Engineer: A glutamine in a loop, flanked by glycine and tyrosine, marks this site on the gamma-butyrobetaine hydroxylase-like N-terminal domain-containing protein.

The target sequence is: MRIPTAIKLHKASKTLELEYGSDERHVLSAEFLRVHSPSAEVQGHGNPVLQTGKLNVGLEQIEPAGQYALKLTFSDGHDSGLFTWDYLERLALNRQALWEDYLEALKKAGKSRDPDESVVKLML

The starting antibody Fv is: VH: QVQLQESGAGLVKPSETLSLTCGVAGGSVSIGFSSWIRQPPGKGLEWIGEILNAQITSYNPSLKSRVTISVDTSKSQFSLKLSSVTAADTAVYYCARTNVGEEPAFGFAYWGQGTLVTVSS VL: DIQMTQSPSILSASVGDRVTITCRASQSIGSFLAWYQQKPGKAPTLVIYDASKLQSGVPSRFSGTESGTEFTLTISSLQPDDFATYYCQQYFDNPLTFGQGTKLEIK

A model of the two together, with the target as the first chain:
């Protein structure tokens, strides 16, 4: 388990940057973090709930939670997930594969990243 | 190898600001948790707050409006300011840090010796 | 806030005794719990971290266990150096909180 040596919140690009020493840097989007939140809402008590319509979600605030995690506050008001240092590292190291799995899950479910698509279009 | 030492005034008047500094030897203040904890005489321990990686603060909600924790990396120090003190703020104040070496561990592995601050008119 | 409740508040024991001190969290905190020893006039010292991991330089007669939200510090054979006040502390969520302490006294 590693703790980042730097944690940078980029509100304009909606990203969280994690550094592990001078040579290792990872950039995670707010949407990626939001749809992989470790909260009970997202993890569904062991039955993960596919998160949809999160395309425009940003990061508002980061703060320590205890000594073991980072609490993230998202622009949609979600703040109940505590991202452990181990989980953040796992997300960073597996970012591409986890993102591809998420996009495949959306496709299989007929769902979208777009918060407006499924409601408005279906009503026509 | 990491050594912490508190310094600052031991007597503070009511309504004034308590100000303490923790000198850090044998480690970097730029990385990990730097924390302040207090203990009123004969009583238990109370966490005041922390600063992570010299940038990200979190304060005890009971004190939040009165607390500032900051780092001076050029002096290898971190500091506590507690404004508007009363007799209830009389305590031994400790600085503490987590282990941030090659095998980081949680809990406060490093403590200063503590310094008594008395709030008295 | 997560409340940490220690019991007993005072424990009287003799050298050679096996003693246990318990700490109960008001909610699940995983294994994110430390035990500290504090002698009069001195700073606390870390004994156990992550509920059960022994800090470097701490004698092996100290051990920690957990079950649900209940955490136990055990000293298998009390030595004169072990008479002190013991605190548990959670680092699962902010604010970080300590138990009220258990004073271990010589009988």
């Amino acid at each position: 388990m590693r703790i980042p040596t730097a944690i940078k919140l980029h509100k304009a690009s909606k990203t969280l940057e994690l550094e592990y020493g001078s040579d290792e840097r990872h950039v995670l989007s707010a949407e990626f973090l939001r749809v992989h939140s470790p909260s009970a809402e997202v993890q569904g008590h062991g039955n993960p709930v596919l998160q949809t319509g999160k395309l425009n979600v940003g990061l508002e605030q980061i703060e320590p939670a205890g000594q073991y995690a980072l609490k993230l506050t998202f622009s949609d008001g979600h703040d109940s997930g505590l991202f452990t240092w181990d989980y953040l590292e796992r997300l960073a190291l597996n970012r591409q594969a986890l993102w591809e799995d998420y996009l495949e899950a959306l496709k299989k479910a007929g769902k979208s990243r777009d918060p407006d698509e499924s409601v408005v279009k279906l009503m026509l | 190898q990491v050594q912490l030492q508190e310094s600052g005034a031991g007597l503070v008047k009511p309504s004034e600001t308590l100000s303490l500094t923790c000198g850090v030897a044998g480690g970097s203040v730029s990385i990990g948790f730097s924390s302040w904890i207090r203990q009123p005489p004969g009583k238990g321990l109370e966490w005041i707050g922390e600063i992570l990686n010299a940038q990200i603060t979190s304060y005890n909600p009971s004190l939040k409006s009165r607390v500032t924790i900051s780092v001076d990396t050029s002096k290898s120090q971190f500091s506590l300011k507690l404004s508007s003190v009363t007799a209830a703020d009389t305590a031994v104040y400790y600085c503490a840090r987590t282990n941030v070496g090659e095998e980081p561990a949680f809990g406060f592995a490093y403590w200063g010796q503590g310094t008594l601050v008395t709030v008295s008119s | 806030d997560i409340q940490m409740t220690q019991s007993p508040s005072i424990l009287s024991a003799s050298v050679g005794d096996r003693v246990t001190i318990t700490c109960r969290a008001s909610q699940s905190i995983g294994s994110f719990l430390a035990w500290y020893q504090q002698k009069p006039g001195k700073a606390p010292t870390l004994v156990i971290y992550d509920a059960s991991k022994l800090q470097s330089g701490v004698p092996s007669r100290f051990s920690g266990t957990e079950s649900g939200t209940e955490f136990t510090l055990t000293i298998s054979s009390l030595q004169p150096d072990d008479f002190a006040t013991y605190y548990c502390q959670q680092y699962f969520d902010n604010p970080l909180t300590f138990g009220q302490g258990t004073k271990l006294e010589i009988k």

How do they meet?

Analyst: Nothing here is measured in a lab; structures and outcomes alike are computed predictions. Both antibody chains gather around that glutamine, Gln67, while heavy CDR-H2 covers a hydrophobic patch around Pro64. Numbering is sequential along each chain. Antibody residues are labelled heavy or light, and the rest are the target's.

Engineer: The first candidate has heavy p.Ile56Leu in CDR-H2, heavy p.Asn99Lys in CDR-H3 and light p.Phe32Asn in CDR-L1. How does it compare with the start?

Analyst: It is expected to help and becomes the reference, our best design so far. Heavy Leu56 keeps Ile62 and Pro64 but leaves Ile7 and Glu63, and heavy Ser58 eases off Pro64. Light Asn32 meets Tyr68 as the phenylalanine does, and heavy position 99 has no lasting contact either way. These contacts do not explain the gain.

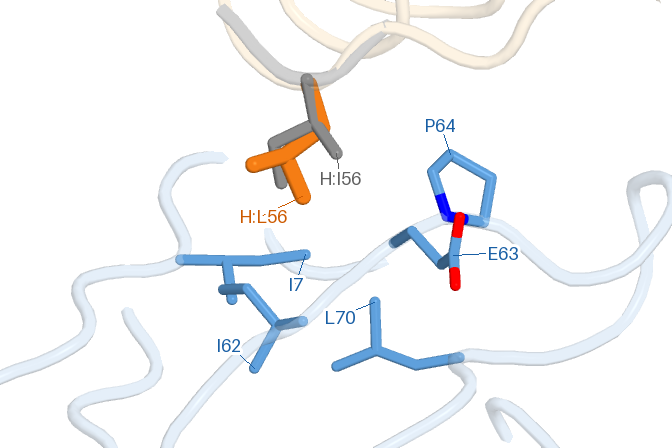
Heavy p.Ile56Leu near Ile7, Ile62 and Pro64, with the old side chain gray, the new one orange and target residues blue. Each close-up shows one of several predicted models, with close polar atoms joined by dashes; the text goes by what most predictions agree on, which may be fewer bonds.

Engineer: What about heavy p.Ser58Thr in CDR-H2 with heavy p.Phe106Leu in CDR-H3?

Analyst: The pair is expected to help greatly, and both changes enter the reference. Heavy Thr58 rests against Pro64, which serine only grazes, plausibly thanks to its extra methyl group. Heavy Leu106 keeps Met1, Gln67 and Tyr68 but gives up Ile3 and Trp85, while heavy Asn53 gains Thr5. Neither change can take sole credit.

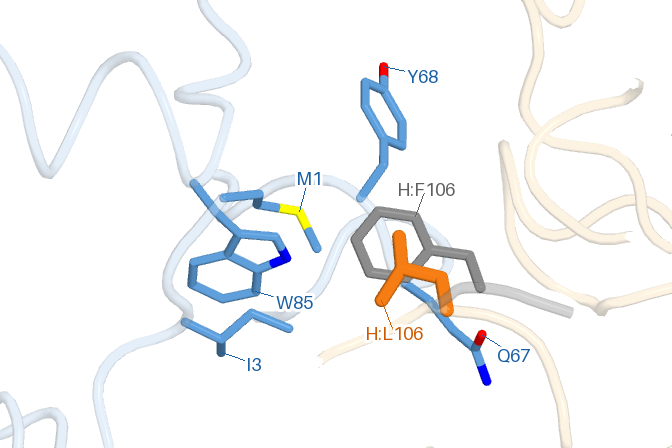
Heavy p.Phe106Leu among Met1, Ile3, Gln67, Tyr68 and Trp85.

Engineer: And heavy p.Phe108Asp in CDR-H3 with light p.Phe92Met in CDR-L3?

Analyst: That is expected to hurt badly, so the reference stands. Light Met92 retains Tyr68 and adds Leu82, but heavy Asp108 loses the ring's faint contact with Gln67. Although heavy Thr98 gains a hydrogen bond to Gln67, the backbones of heavy Gly107 and light Tyr91 lose theirs. Swapping a ring for a charge may unsettle the loops around the glutamine.

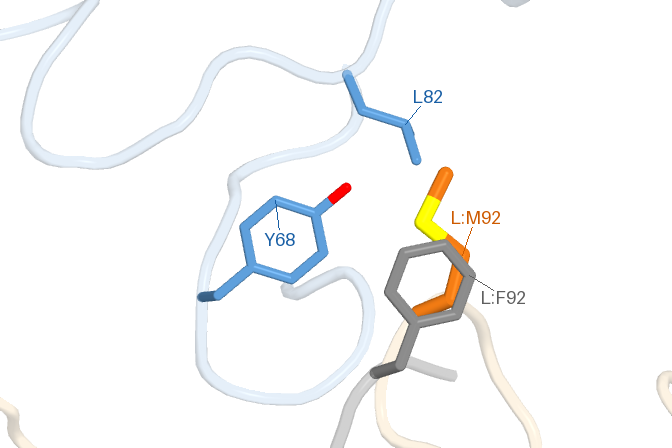
Light p.Phe92Met beside Tyr68 and Leu82.

Engineer: Take heavy p.Thr58Asp, light p.Asn32Arg and, in CDR-L3, light p.Tyr91Phe.

Analyst: Together they are expected to hurt a great deal. Light Arg32 still meets Tyr68, and light Phe91 preserves the backbone bond to Gln67. Heavy Asp58, however, hardly reaches Pro64, heavy Glu50 loses its hydrogen bond to Gln67, and heavy Asn53 comes off Thr5. A carboxylate probably suits proline's nonpolar ring poorly, though its effect is not isolated.

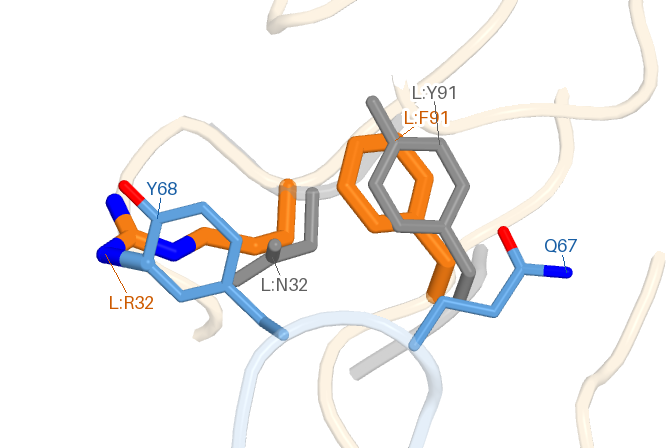
Light p.Tyr91Phe and light p.Asn32Arg with Gln67 and Tyr68.

Engineer: How do heavy p.Ile31Thr in CDR-H1, heavy p.Thr98Asn in CDR-H3 and light p.Leu96Asn in CDR-L3 fare?

Analyst: Little difference is expected, and they are not kept. Heavy Thr31 still lies against Thr5, and heavy position 98 trades a glancing contact with Gln67 for one with Ile3. Light Asn96 only brushes Gly66 and Gln67, which leucine covers, and heavy Phe33 leaves Pro64. That looser packing seems tolerated here.

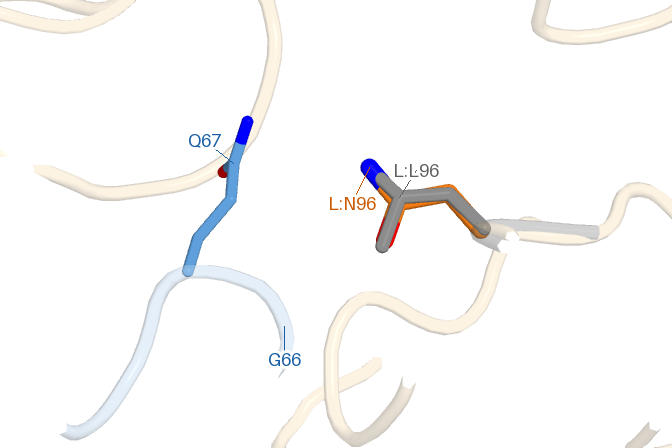
Light p.Leu96Asn next to Gly66 and Gln67.

Engineer: What of heavy p.Phe33Tyr in CDR-H1 with light p.Asp93Lys in CDR-L3?

Analyst: This candidate is expected to hurt severely. Heavy Tyr33 hydrogen-bonds to Trp85 and the Gln67 backbone, but its ring leaves Pro64, and heavy Gly107 loses its bond to Gln67. Light position 93 merely skims Gly66 with either charge. The added hydroxyl may gain its bonds at the cost of the surrounding fit.

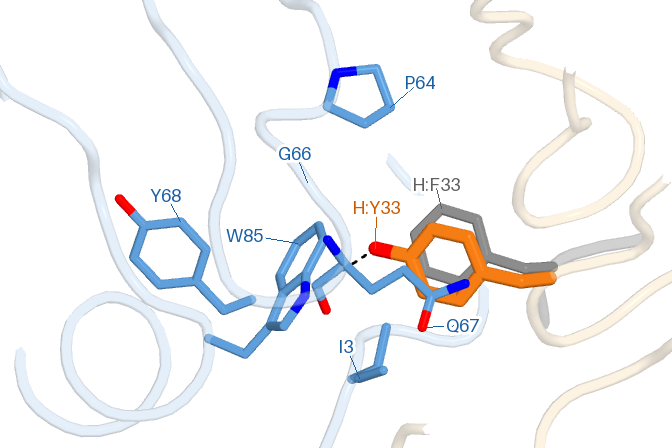
Heavy p.Phe33Tyr amid Pro64, Gln67 and Trp85.

Engineer: Suppose the changes are heavy p.Leu52Met in CDR-H2, heavy p.Leu106Met and light p.Leu96His.

Analyst: They are expected to hurt. Heavy Met52 keeps Pro64 and Trp85, but heavy Met106 loses Met1 and light His96 loses Gln67. Heavy Phe33 slips off Pro64, and light Asn94 no longer bonds to the Pro64 and Gly66 backbone. The rigid, polar histidine may fit this loop poorly, though the methionines could contribute.

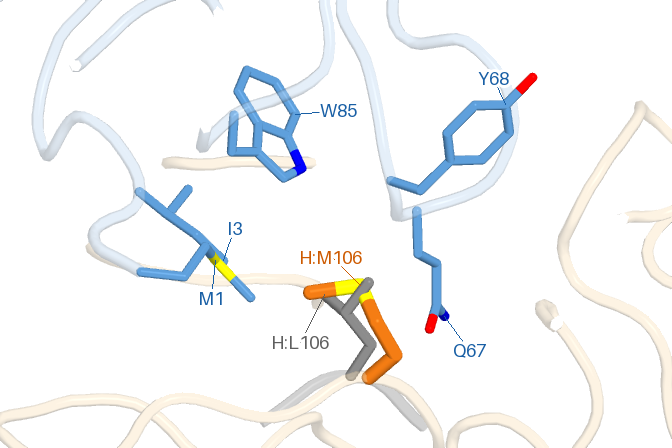
Heavy p.Leu106Met near Met1, Gln67 and Tyr68.

Engineer: And heavy p.Ile31Tyr together with heavy p.Phe33Tyr?

Analyst: The prediction is that they hurt greatly. Heavy Tyr31 maintains the Thr5 contact. Heavy Tyr33 again exchanges Pro64 for bonds to Gln67 and Trp85, and heavy Gly107 again lets go of Gln67. The repetition casts suspicion on heavy Tyr33, without isolating it.

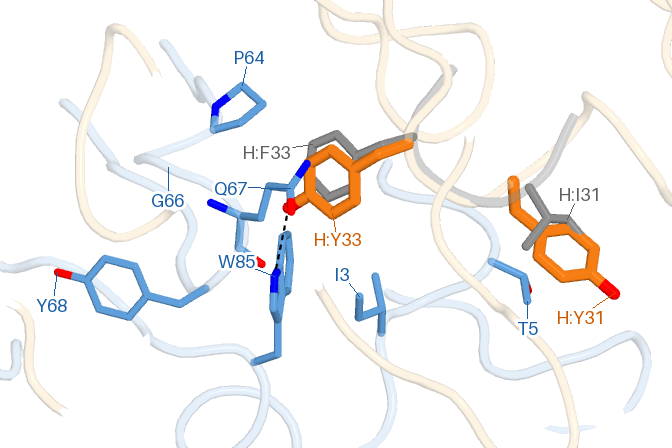
Heavy p.Phe33Tyr and heavy p.Ile31Tyr with Thr5, Pro64, Gln67 and Trp85.

Engineer: What happens with heavy p.Gln55Ser in CDR-H2 and heavy p.Phe108Tyr?

Analyst: These are expected to help, and the candidate becomes the reference. Heavy Tyr108 hydrogen-bonds to Gln67, which phenylalanine scarcely reaches. Heavy Ser55 gives up the glutamine's bond to the Ile7 backbone, while heavy Leu56 settles against Ile7. A hydroxyl within reach of Gln67 is a plausible benefit, but the changes arrive together.

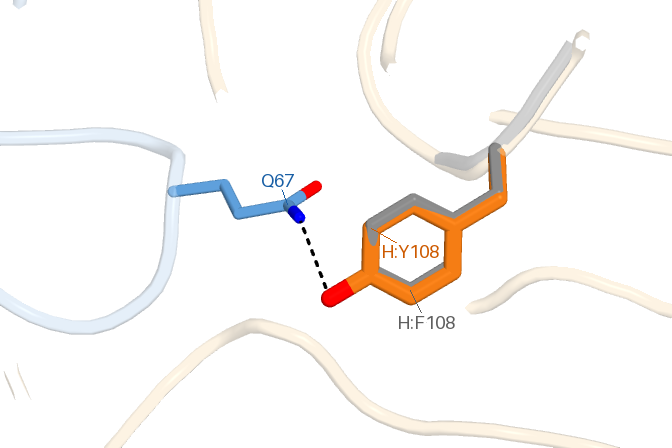
Heavy p.Phe108Tyr beside Gln67.

Engineer: How about heavy p.Leu56Val, heavy p.Thr58Val and light p.Phe92Val?

Analyst: Against the new reference, they are expected to hurt badly. Heavy Val56 keeps Ile62 and Pro64 but loses Ile7, and heavy Glu50 loses its Gln67 bond. Heavy Val58 still meets Pro64, and light Val92 still meets Tyr68. Shorter reach or the missing threonine hydroxyl could be responsible.

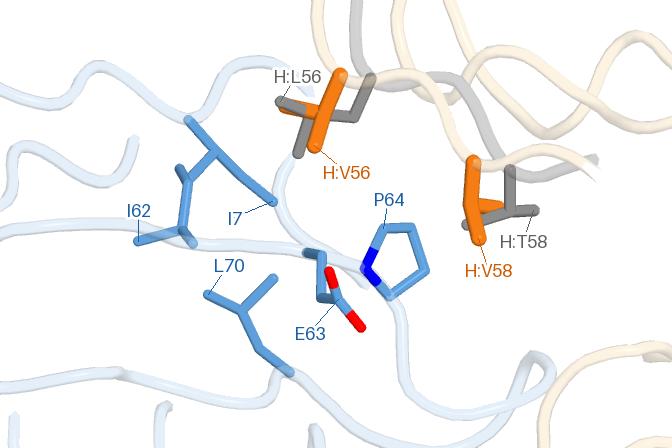
Heavy p.Leu56Val and heavy p.Thr58Val near Ile7, Ile62 and Pro64.

Engineer: Consider heavy p.Ile31Val with light p.Leu96Val.

Analyst: That pair is expected to hurt greatly. Heavy Val31 stays on Thr5, whereas light Val96 loses steady contact with Gly66 and Gln67. A gap there might be costly, yet the candidate with light Asn96 tolerates weak contact, so lost packing is an incomplete explanation.

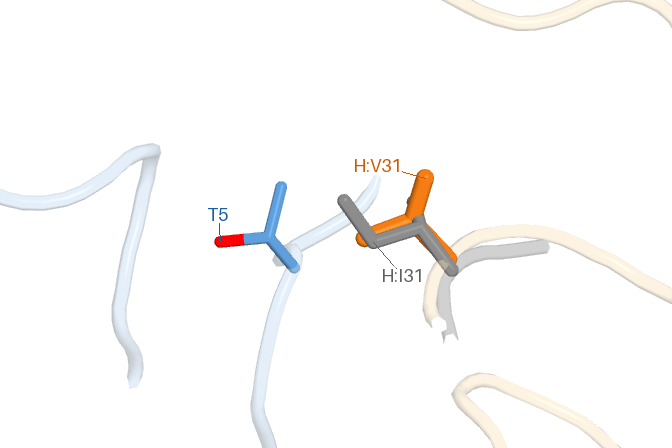
Heavy p.Ile31Val next to Thr5.

Engineer: What do heavy p.Glu50Tyr and heavy p.Thr58Leu do, both in CDR-H2?

Analyst: They are expected to come out about even, leaving the reference in place. Heavy Tyr50 replaces the Gln67 bond with one to the Gly66 backbone and lies along Pro64, Gly66 and Gln67. The backbone bond to Gln67 passes from heavy Gly107 to heavy Leu106. Meanwhile, heavy Leu58 only grazes Pro64, and heavy Leu52 and light Asn94 lose their contacts with it. Gains and losses may cancel.

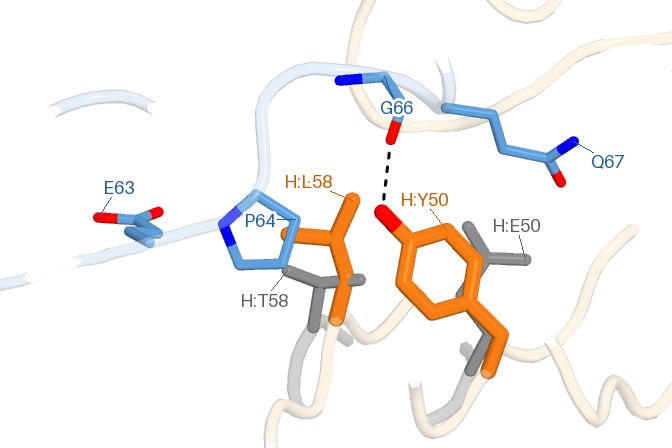
Heavy p.Glu50Tyr and heavy p.Thr58Leu alongside Glu63, Pro64, Gly66 and Gln67.

Engineer: And heavy p.Phe33Tyr paired with light p.Phe92Met?

Analyst: This combination is expected to hurt. Light Met92 keeps Tyr68, while heavy Tyr33 once more leaves Pro64 and bonds to Gln67 and Trp85. Heavy Gly107 holds its bond this time, so losing it cannot explain every setback involving that tyrosine.

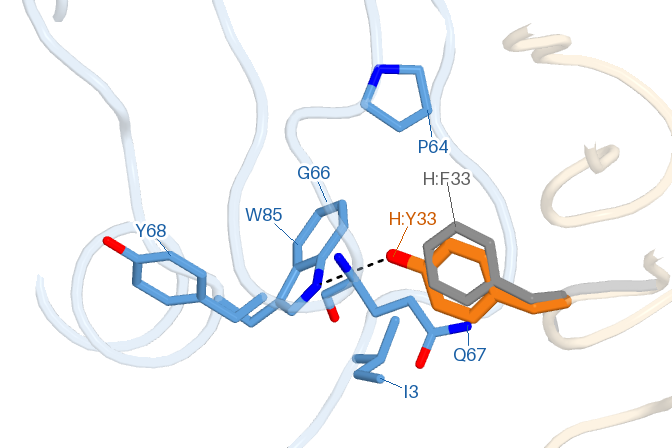
Heavy p.Phe33Tyr with Pro64, Gly66, Gln67 and Trp85.

Engineer: Where does heavy p.Leu106Phe with light p.Asp93Ser land?

Analyst: It is expected neither to help nor to hurt, and is not kept. Heavy Phe106 regains Ile3 and Trp85, and light Ser93 skims Gly66 as aspartate does. Either side chain seems acceptable at heavy position 106, which hints that heavy Thr58 matters more in their earlier pairing, though the backgrounds differ.

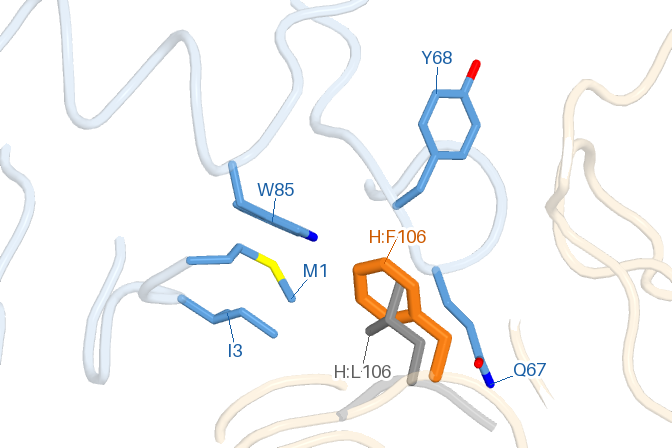
Heavy p.Leu106Phe among Met1, Ile3, Gln67, Tyr68 and Trp85.

Engineer: What about heavy p.Phe33Leu, heavy p.Glu50Asp and, in CDR-H3, heavy p.Gly107Arg?

Analyst: They are expected to hurt severely. The antibody cannot be placed reliably on the target, so its new contacts are unknown. Each replaced residue touches Gln67 in the reference. Shortened side chains, with a bulky arginine in place of glycine, could disrupt that pocket.

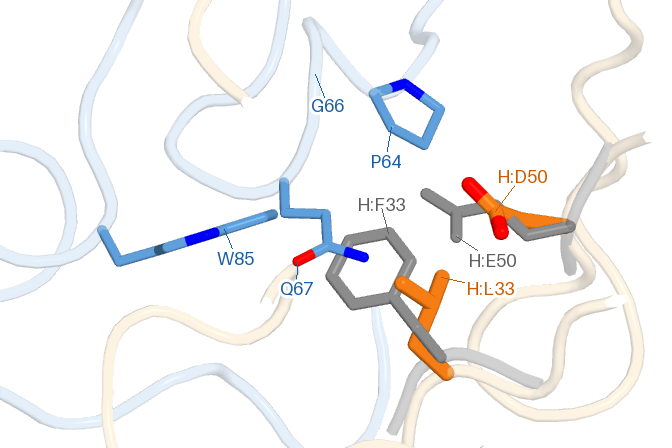
Heavy p.Phe33Leu and heavy p.Glu50Asp, laid onto the reference pose, near Pro64, Gly66, Gln67 and Trp85.

Engineer: Which design ranks best overall?

Analyst: The one carrying heavy p.Gln55Ser, p.Ile56Leu, p.Ser58Thr, p.Asn99Lys, p.Phe106Leu and p.Phe108Tyr, plus light p.Phe32Asn. Together these are expected to help greatly over the start, and the interface is predicted with confidence.

Its sequence is: VH: QVQLQESGAGLVKPSETLSLTCGVAGGSVSIGFSSWIRQPPGKGLEWIGEILNASLTTYNPSLKSRVTISVDTSKSQFSLKLSSVTAADTAVYYCARTKVGEEPALGYAYWGQGTLVTVSS VL: DIQMTQSPSILSASVGDRVTITCRASQSIGSNLAWYQQKPGKAPTLVIYDASKLQSGVPSRFSGTESGTEFTLTISSLQPDDFATYYCQQYFDNPLTFGQGTKLEIK

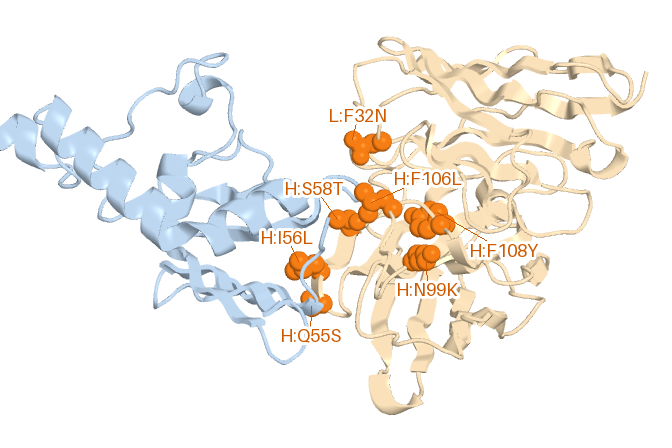
The whole final complex, with the target pale blue, the antibody pale orange and side chains that differ from the start as orange spheres.

Engineer: So what does this target want from a binder?

Analyst: The predictions favor surrounding Gln67 with hydrogen bonds, from the side chains of heavy Glu50 and heavy Tyr108 and the backbones of heavy Gly107 and light Tyr91, while light Asn94 holds the neighboring target backbone. Around Pro64 they favor nonpolar surface from heavy Phe33, heavy Leu52 and heavy Leu56, with the compact heavy Thr58 alongside. Light Leu96 covers Gly66 and Gln67, light Phe92 and light Asn32 meet Tyr68, and heavy position 106 accepts leucine or phenylalanine.

They disfavor candidates with heavy Tyr33, aspartate at heavy positions 58 or 108, valine at heavy position 56, valine or histidine at light position 96, or a replacement for light Phe92. The same goes for altering heavy positions 33, 50 and 107 at once. Each warning rests on combined changes, but together they suggest that an extra contact is worthwhile only when the fit around Pro64 and Gln67 survives.